How do you grip a protein surface that is greasy in one place and charged right next door? This site on a DUF2383 domain-containing protein from Alphaproteobacteria poses that problem. Its helices present the hydrophobic F71, L72, F79, L82 and F86 alongside the charged K83, E97, R100 and K108, and a binder has to cover the former without stranding the latter away from water.

The target sequence: MSTDSTISTLNGLIKTTLDSMKGFKDAAEDAESTQFSTMFADFARERSEVATALQAEVRRLGGNPEDDSSFLAAAHRSFMDLKAAFTGKDDKAIIQEVERGEDYIKGKFQAALNDDDLDPSSRTVVERAFQSVEAGHDRASALKHSMP

The starting design, a 69-residue minibinder: SDEQKEIAMRLLNEMESMIDQNPNMDKDDLEYRYSWFEDVLKEVPDSMKEVREKIRKIMRKLEERIEAQ

Computed backbone of the complex, before any changes:
């Protein structure tokens, strides 16, 4: 894989990670439980750290790192508001949507790691980032399944 | 209620516009967005036909784009 191809892959992951961070911020804002609101804020901070690490790798390669979430993050806020208009704000519903988004980002990281063309040094960075994403996904999934 | 309908139609129009303005969504992203509308359709009362029809319109658009991949 060329250095430009690796930079493109990393920037795609950065945008997805920043979208995930915004999703956790939205969930923290909407959650009724202080426990869940605090947990989602912590997840948002963790995603910010993942984005920072990926951005640093893009800079190391001589690229220009993405620093904005996609405009589809606004669509996610609209979706959460739409669902709340019919279900009300409900912590179980919020957790379900968080897990759906975390399934999506997990799949994006898996796809990047399954790409044999990713530079070896960058692969190491993505692998470490994926450990954080996977842990967050697993915590969101466990939380969803523990709900009454 | 008339308020729920107005809110829903405004939000659906916003979401449709954002999806239309992003022609480069890959198949996985399109399928993820499609699943949003599948889920919300389950929550919309049958009596809110205009809202339900708008959701289905957006889903058909996404489905056509998925098939074009």
């Amino acid at each position: 894989m060329s250095t430009d191809s690796t930079i493109s892959t990393l920037n795609g992951l950065i945008k997805t990670t920043l979208d995930s961070m915004k999703g956790f911020k939205d969930a923290a804002e909407d959650a009724e439980s202080t426990q869940f609101s605090t947990m989602f804020a912590d997840f948002a901070r963790e995603r910010s750290e993942v984005a920072t690490a990926l951005q640093a790798e893009v800079r190391r390669l001589g690229g220009n790192p993405e620093d904005d979430s996609s405009f589809l993050a606004a669509a996610h806020r609209s979706f959460m508001d739409l669902k709340a208009a019919f279900t009300g704000k409900d912590d179980k519903a919020i957790i379900q949507e968080v897990e759906r988004g975390e399934d999506y980002i997990k799949g994006k990281f898996q796809a990047a790691l399954n790409d044999d063309d990713l530079d070896p040094s960058s692969r190491t960075v993505v692998e470490r980032a994926f450990q954080s994403v996977e842990a967050g996904h697993d915590r969101a999934s466990a939380l969803k399944h523990s709900m009454p | 209620s008339d308020e729920q309908k107005e809110i829903a139609m405004r939000l659906l129009n916003e979401m449709e516009s954002m999806i239309d303005q992003n022609p480069n969504m890959d198949k996985d992203d399109l399928e993820y967005r499609y699943s949003w509308f599948e889920d919300v359709l389950k929550e919309v009362p049958d009596s809110m036909k205009e809202v339900r029809e708008k959701i289905r319109k957006i889903m058909r658009k996404l489905e056509e784009r998925i098939e074009a991949q």

All structures and outcomes here come from computation, not experiment. Each mutant changes the binder and is compared with the baseline, the best design so far.

Does A to L at position 8 undermine what the baseline does well? Result: yes, the predicted loss is large. In the binder's first helix, A8 rests against the target's F86. Leucine also reaches target L82, but binder Q4 loses its hydrogen bond to the backbone of target A85. The extra bulk may push the helix out of place.

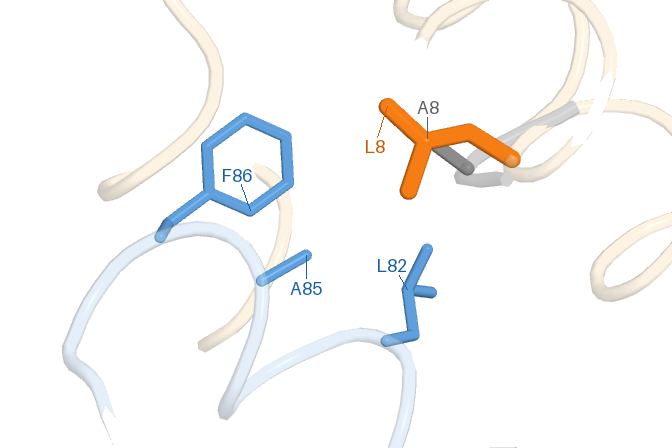
A to L at position 8 near target L82, A85 and F86, with the old side chain gray, the new one orange and target residues blue. Only one of the repeated predictions is pictured each time, with dashes for its possible hydrogen bonds; the text follows the consensus of the predictions, so the two can differ.

How does D to S at position 39 rate: helpful, harmful or neutral? Result: helpful, in the prediction. This second-helix aspartate forms a salt bridge with target R100 but sits close to the equally negative E97. Serine hydrogen bonds to target K83 and E97 instead, so relief from repulsion probably outweighs the lost bridge. Binder D29 also gains a salt bridge to target K108. This mutant becomes the baseline.

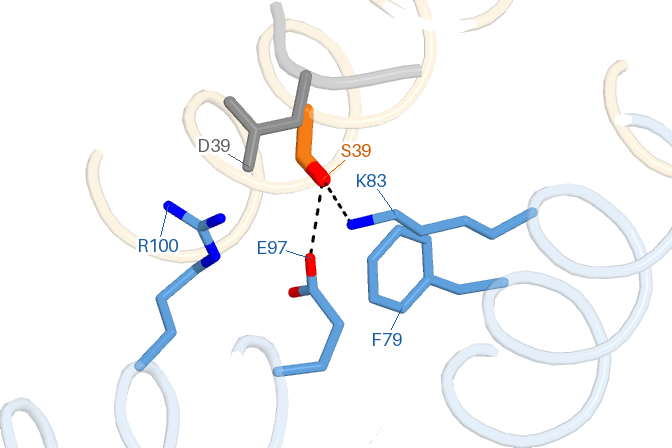
D to S at position 39, with target K83, E97 and R100.

With D to I at position 29 and V to E at position 44, is the binder stronger, weaker or unchanged? Result: predicted to be much weaker. D29 had polar bonds to target Y104 and K108, while V44, in a loop, lay against target F86. The mutant cannot be placed reliably, and either the lost polar bonds or a charge beside that ring could be responsible.

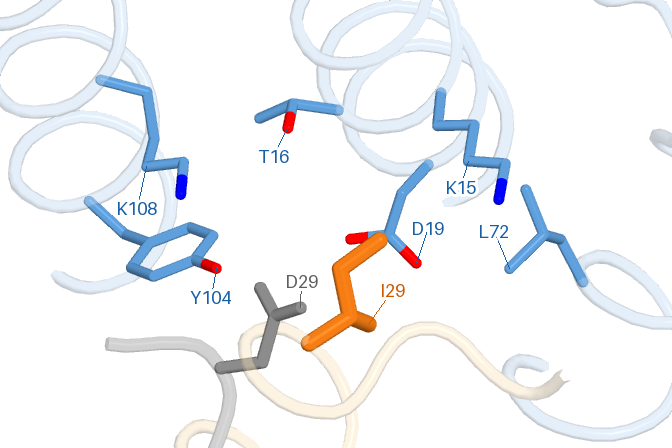
D to I at position 29, with target L72, Y104 and K108.

Can W to V at position 36 out-bind the baseline? Result: no, it is predicted to fall far short. The tryptophan extends from the second helix across target A75, H76 and F79. With valine, no dependable binding arrangement emerges, presumably because so small a side chain cannot span that patch.

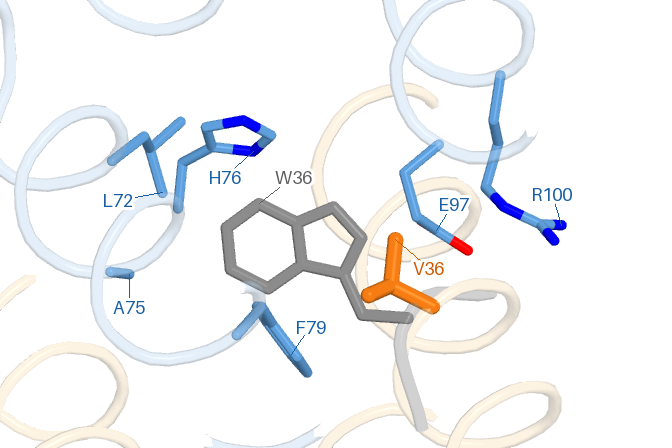
W to V at position 36, with target A75, H76 and F79.

Does D to E at both positions 26 and 29 compromise binding? Result: no, it roughly matches the baseline in the model. Both positions lose their salt bridges to target K108, and E29 touches target Y104 without the old hydrogen bond. Binder D28 picks up both partners, which may compensate. The baseline stays.

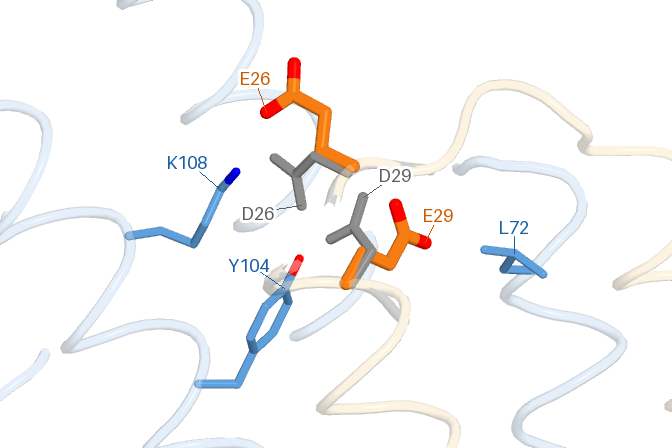
D to E at positions 26 and 29, with target Y104 and K108.

Do M to V at position 18 and S to D at position 35 undermine the baseline? Result: yes, severely, according to the prediction. In the first helix, the shorter valine keeps target F71 and A75 but loses A74. Position 35 only grazes target R100 either way, yet binder S39 loses its hydrogen bonds and D29 its salt bridge. The blame cannot be divided.

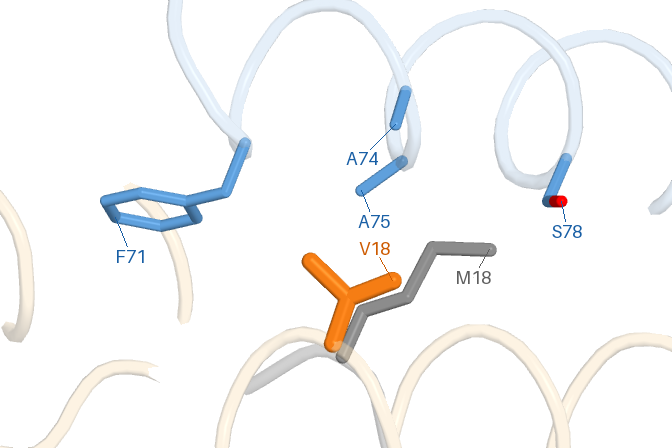
M to V at position 18, with target F71, A74 and A75.

Does V to K at position 40 help, hurt or make no difference? Result: it is predicted to hurt badly. V40 nestles among target F79, L82 and K83, and the lysine mutant finds no convincing fit. It would likely bury a positive charge beside another lysine.

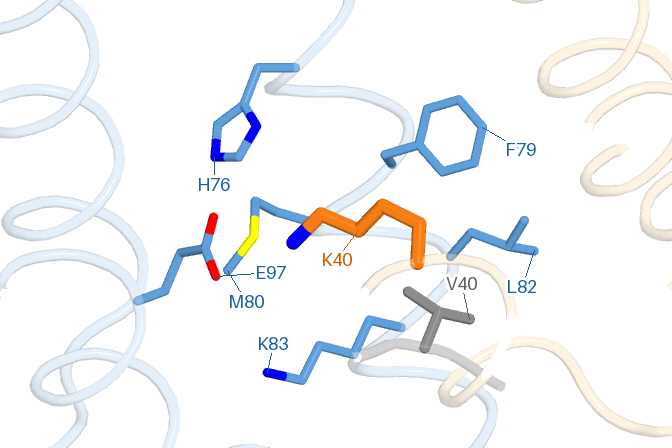
V to K at position 40, with target F79, L82 and K83.

Where does V to M at position 44 belong: stronger, weaker or no change? Result: much weaker, as modelled. Both side chains lie against target F86, so the contacts do not explain the drop.

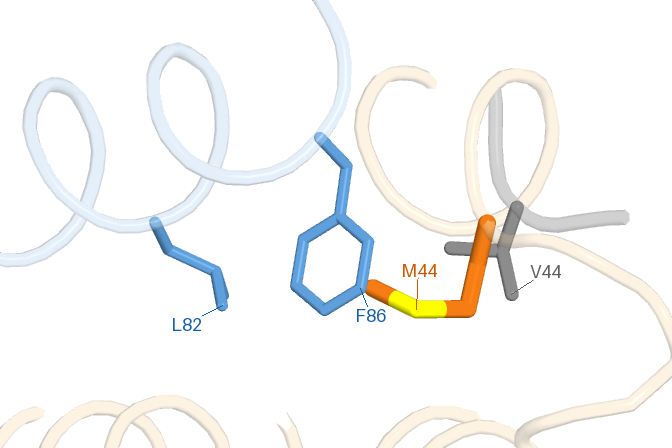
V to M at position 44, with target L82 and F86.

Can W to I at position 36 with V to Y at position 44 out-bind the baseline? Result: no, predicted binding is far poorer. The binder gives up its tryptophan over target A75, H76 and F79, enlarges a neighbor of target F86, and no longer docks with any certainty. Both positions have already proved sensitive on their own.

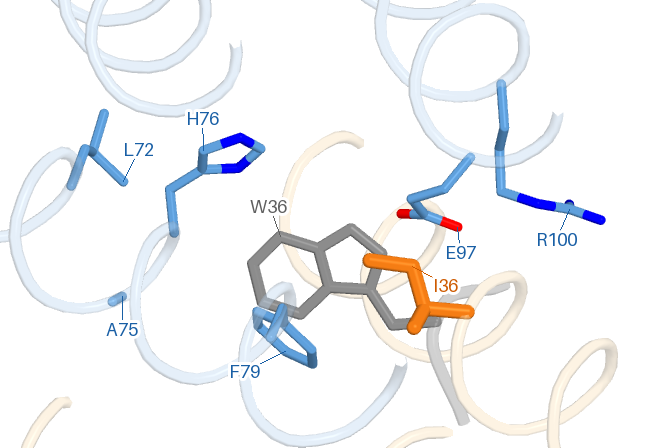
W to I at position 36, with target A75, H76 and F79.

Do M to L at position 15 and D to E at position 29 compromise binding? Result: no, they are a predicted improvement. In the first helix, leucine keeps target S78 and F79 and adds A75. E29 stays against target Y104 but trades its polar bonds for a salt bridge to target K15. Binder R33 leaves target L72 and pairs with target D19. Closer packing and new charge pairs may both contribute, and both changes enter the baseline.

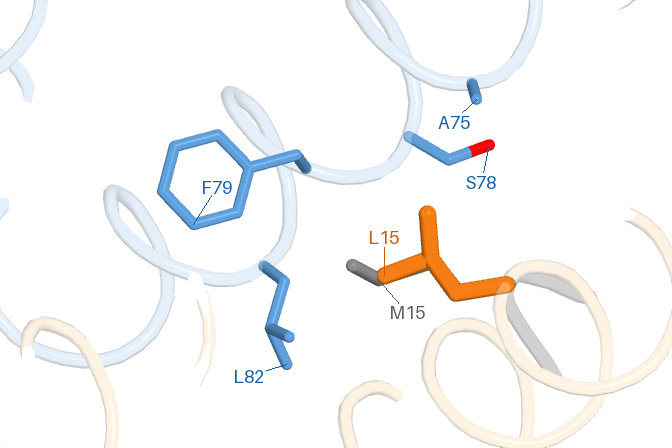
M to L at position 15, with target A75, S78 and F79.

Do A to D at position 8 and D to Y at position 28 undermine this baseline? Result: yes, by a wide predicted margin. Aspartate puts a charge against target F86, and binder Q4 loses its hold on target A85 and F86. The second-helix tyrosine touches target G12 in place of K108. Either change could be costly.

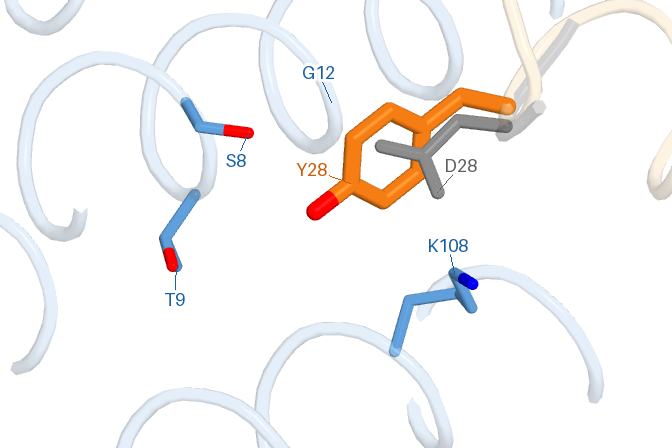
D to Y at position 28 near target G12 and K108, with the old binder laid onto the new pose.

On this baseline, is A to L at position 8 helpful, harmful or neutral? Result: harmful, the model says. Leucine keeps the contact with target F86, but despite some gains elsewhere, binder Q4 again loses its bond to target A85. That bond has vanished with every replacement for A8, suggesting that space is tight.

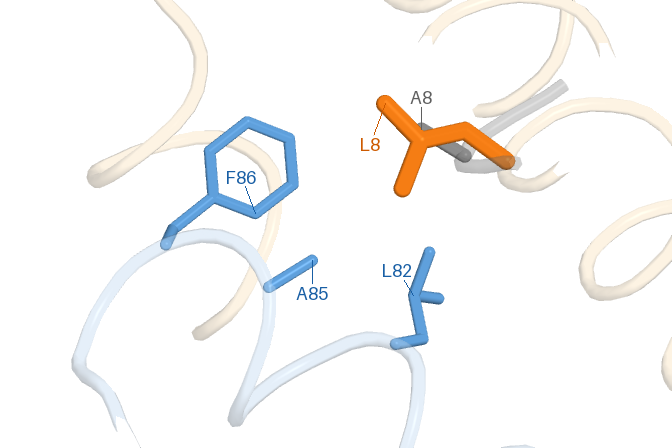
A to L at position 8, with target L82, A85 and F86.

Do Q to R at position 4 and Y to L at position 32 make a stronger, weaker or equal binder? Result: a far weaker one, in the prediction. Arginine touches target A85 and F86 without the backbone hydrogen bond. In the second helix, leucine keeps target Y104 and reaches D19, but loses the tyrosine's contact with R100 and G101. Both losses are plausible causes.

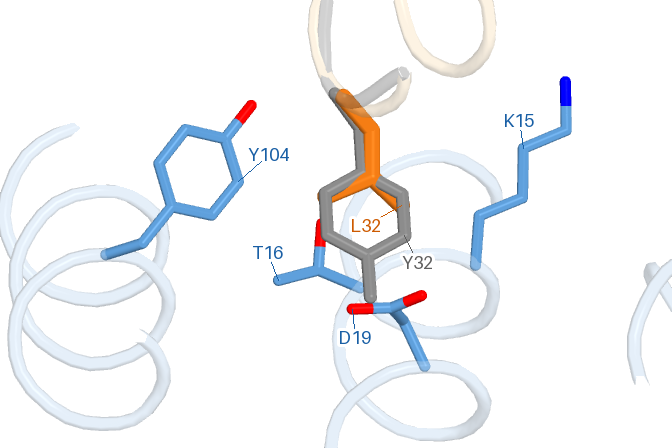
Y to L at position 32 near target D19 and Y104, with the old binder laid onto the new pose.

Can Q to F at position 21 with D to W at position 28 out-bind the baseline? Result: no, it trails far behind in predicted binding. Position 21 has no lasting target contact before or after. Tryptophan adds target G12 and T16 to K108, but binder E29, Y32 and S39 each lose a partner, hinting that the second helix is displaced.

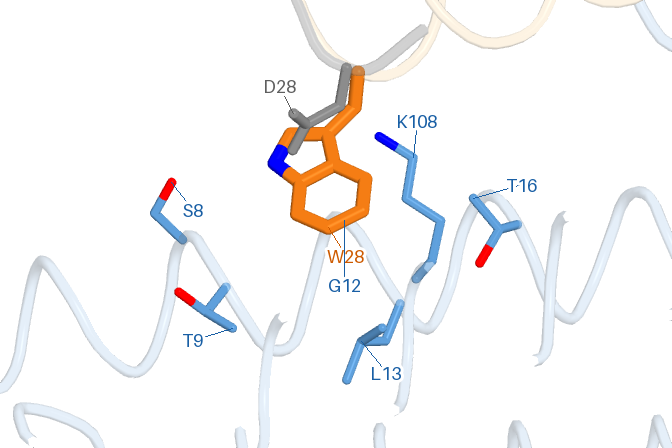
D to W at position 28 near target G12, T16 and K108, with the old binder laid onto the new pose.

Does E to K at position 43 compromise binding? Result: yes, predicted binding weakens. Either residue, at the end of the second helix, touches target T87, so the direct contact explains little. A positive charge may be unwelcome near target K83.

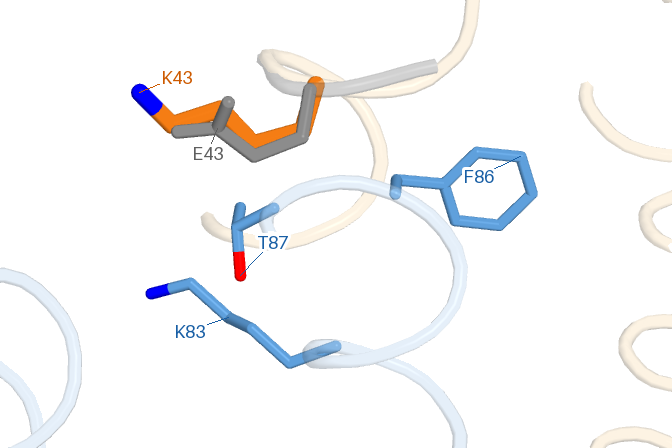
E to K at position 43, with target K83 and T87.

Do Y to A at position 32 and W to R at position 36 undermine the baseline? Result: yes, the computed setback is large. Alanine retains only target Y104. Arginine keeps target F79, hydrogen bonds to H76 and pairs with E97, but loses A75 and approaches the positive R100. The new polar bonds apparently cannot replace the aromatic rings.

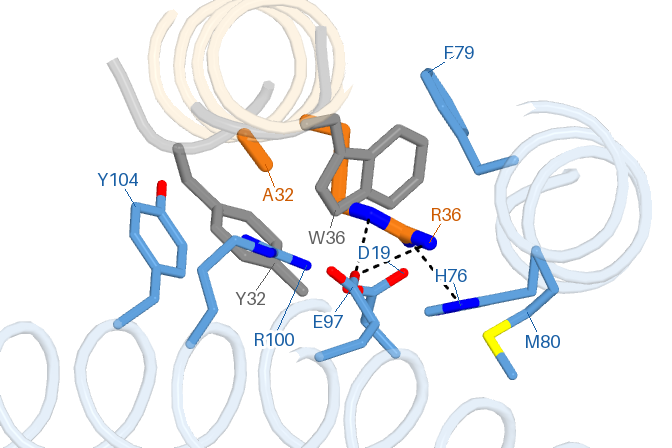
W to R at position 36 and Y to A at position 32, with target H76, F79, E97, R100 and Y104.

How do R to V at position 33 and E to R at position 64 rate: helpful, harmful or neutral? Result: predicted to be helpful. Position 33 gives up its salt bridge to target D19 and only brushes L72, while position 64, in the third helix, has no consistent target contact either way. Binder E29 shifts from target Y104 to L72, and binder M25 replaces M18 against target F71. This reshuffle does not clearly explain the gain, but both changes join the baseline.

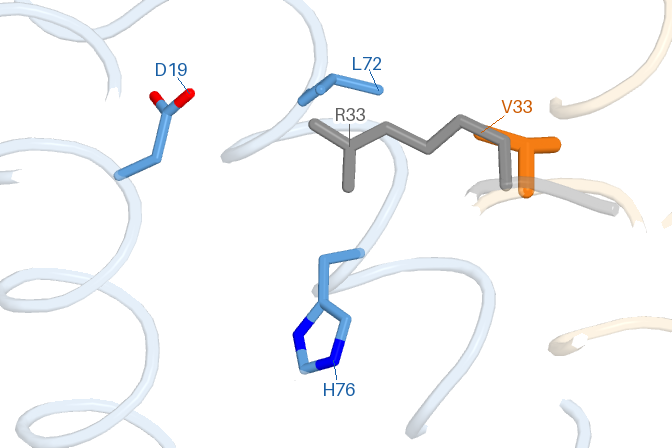
R to V at position 33, with target D19 and L72.

With D to R at position 26 and E to I at position 29, is binding stronger, weaker or unchanged? Result: much weaker, as computed. The loop arginine forfeits the salt bridge to target K108. Isoleucine still touches target L72, but binder Y32 slips off target R100 and G101. Since losing that bridge was tolerated earlier, the positive charge or the isoleucine may be the real problem.

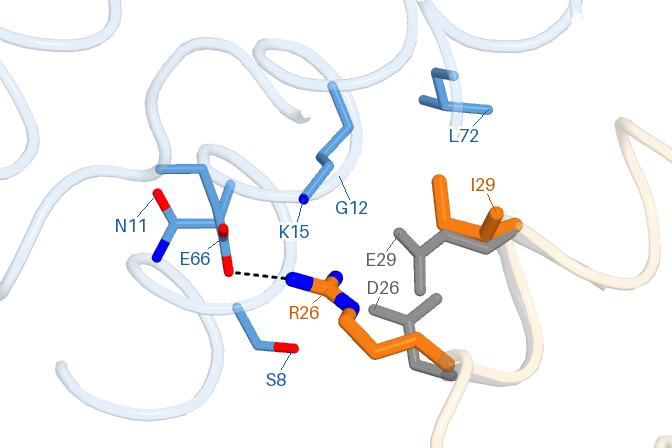
D to R at position 26 and E to I at position 29 near target N11, G12 and L72, with the old binder laid onto the new pose.

The best design therefore carries L15, E29, V33, S39 and R64. Its interface is modelled with confidence, and it is predicted to bind far better than the start.

Its sequence: SDEQKEIAMRLLNELESMIDQNPNMDKDELEYVYSWFESVLKEVPDSMKEVREKIRKIMRKLERRIEAQ

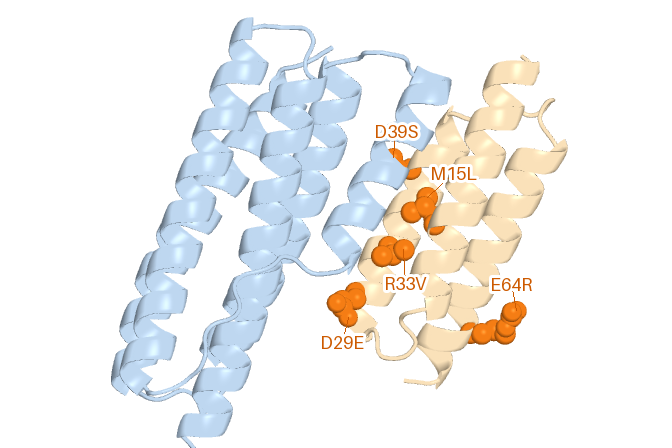
The final complex, with the target pale blue, the binder pale orange and side chains that differ from the start as orange spheres.

So what does this target want? The predictions favor well-fitted hydrophobic cover: binder W36 across target A75, H76 and F79, L15 beside it, and V40 against target L82 and K83. Around target F86 they favor compact residues, A8 and V44, with binder Q4 bonding to the target backbone. Binder Y32 also looks worth keeping over target R100, G101 and Y104, though it was never changed alone.

At the charged edge, they favor a small, neutral hydrogen bonder at binder position 39, and the best design keeps acids at 26, 28, 29 and 43. They disfavor shrinking W36, enlarging positions 8 or 44, and placing lysine at 40 or 43. Mutants with a large ring at 28 also fare poorly, though always alongside a second change.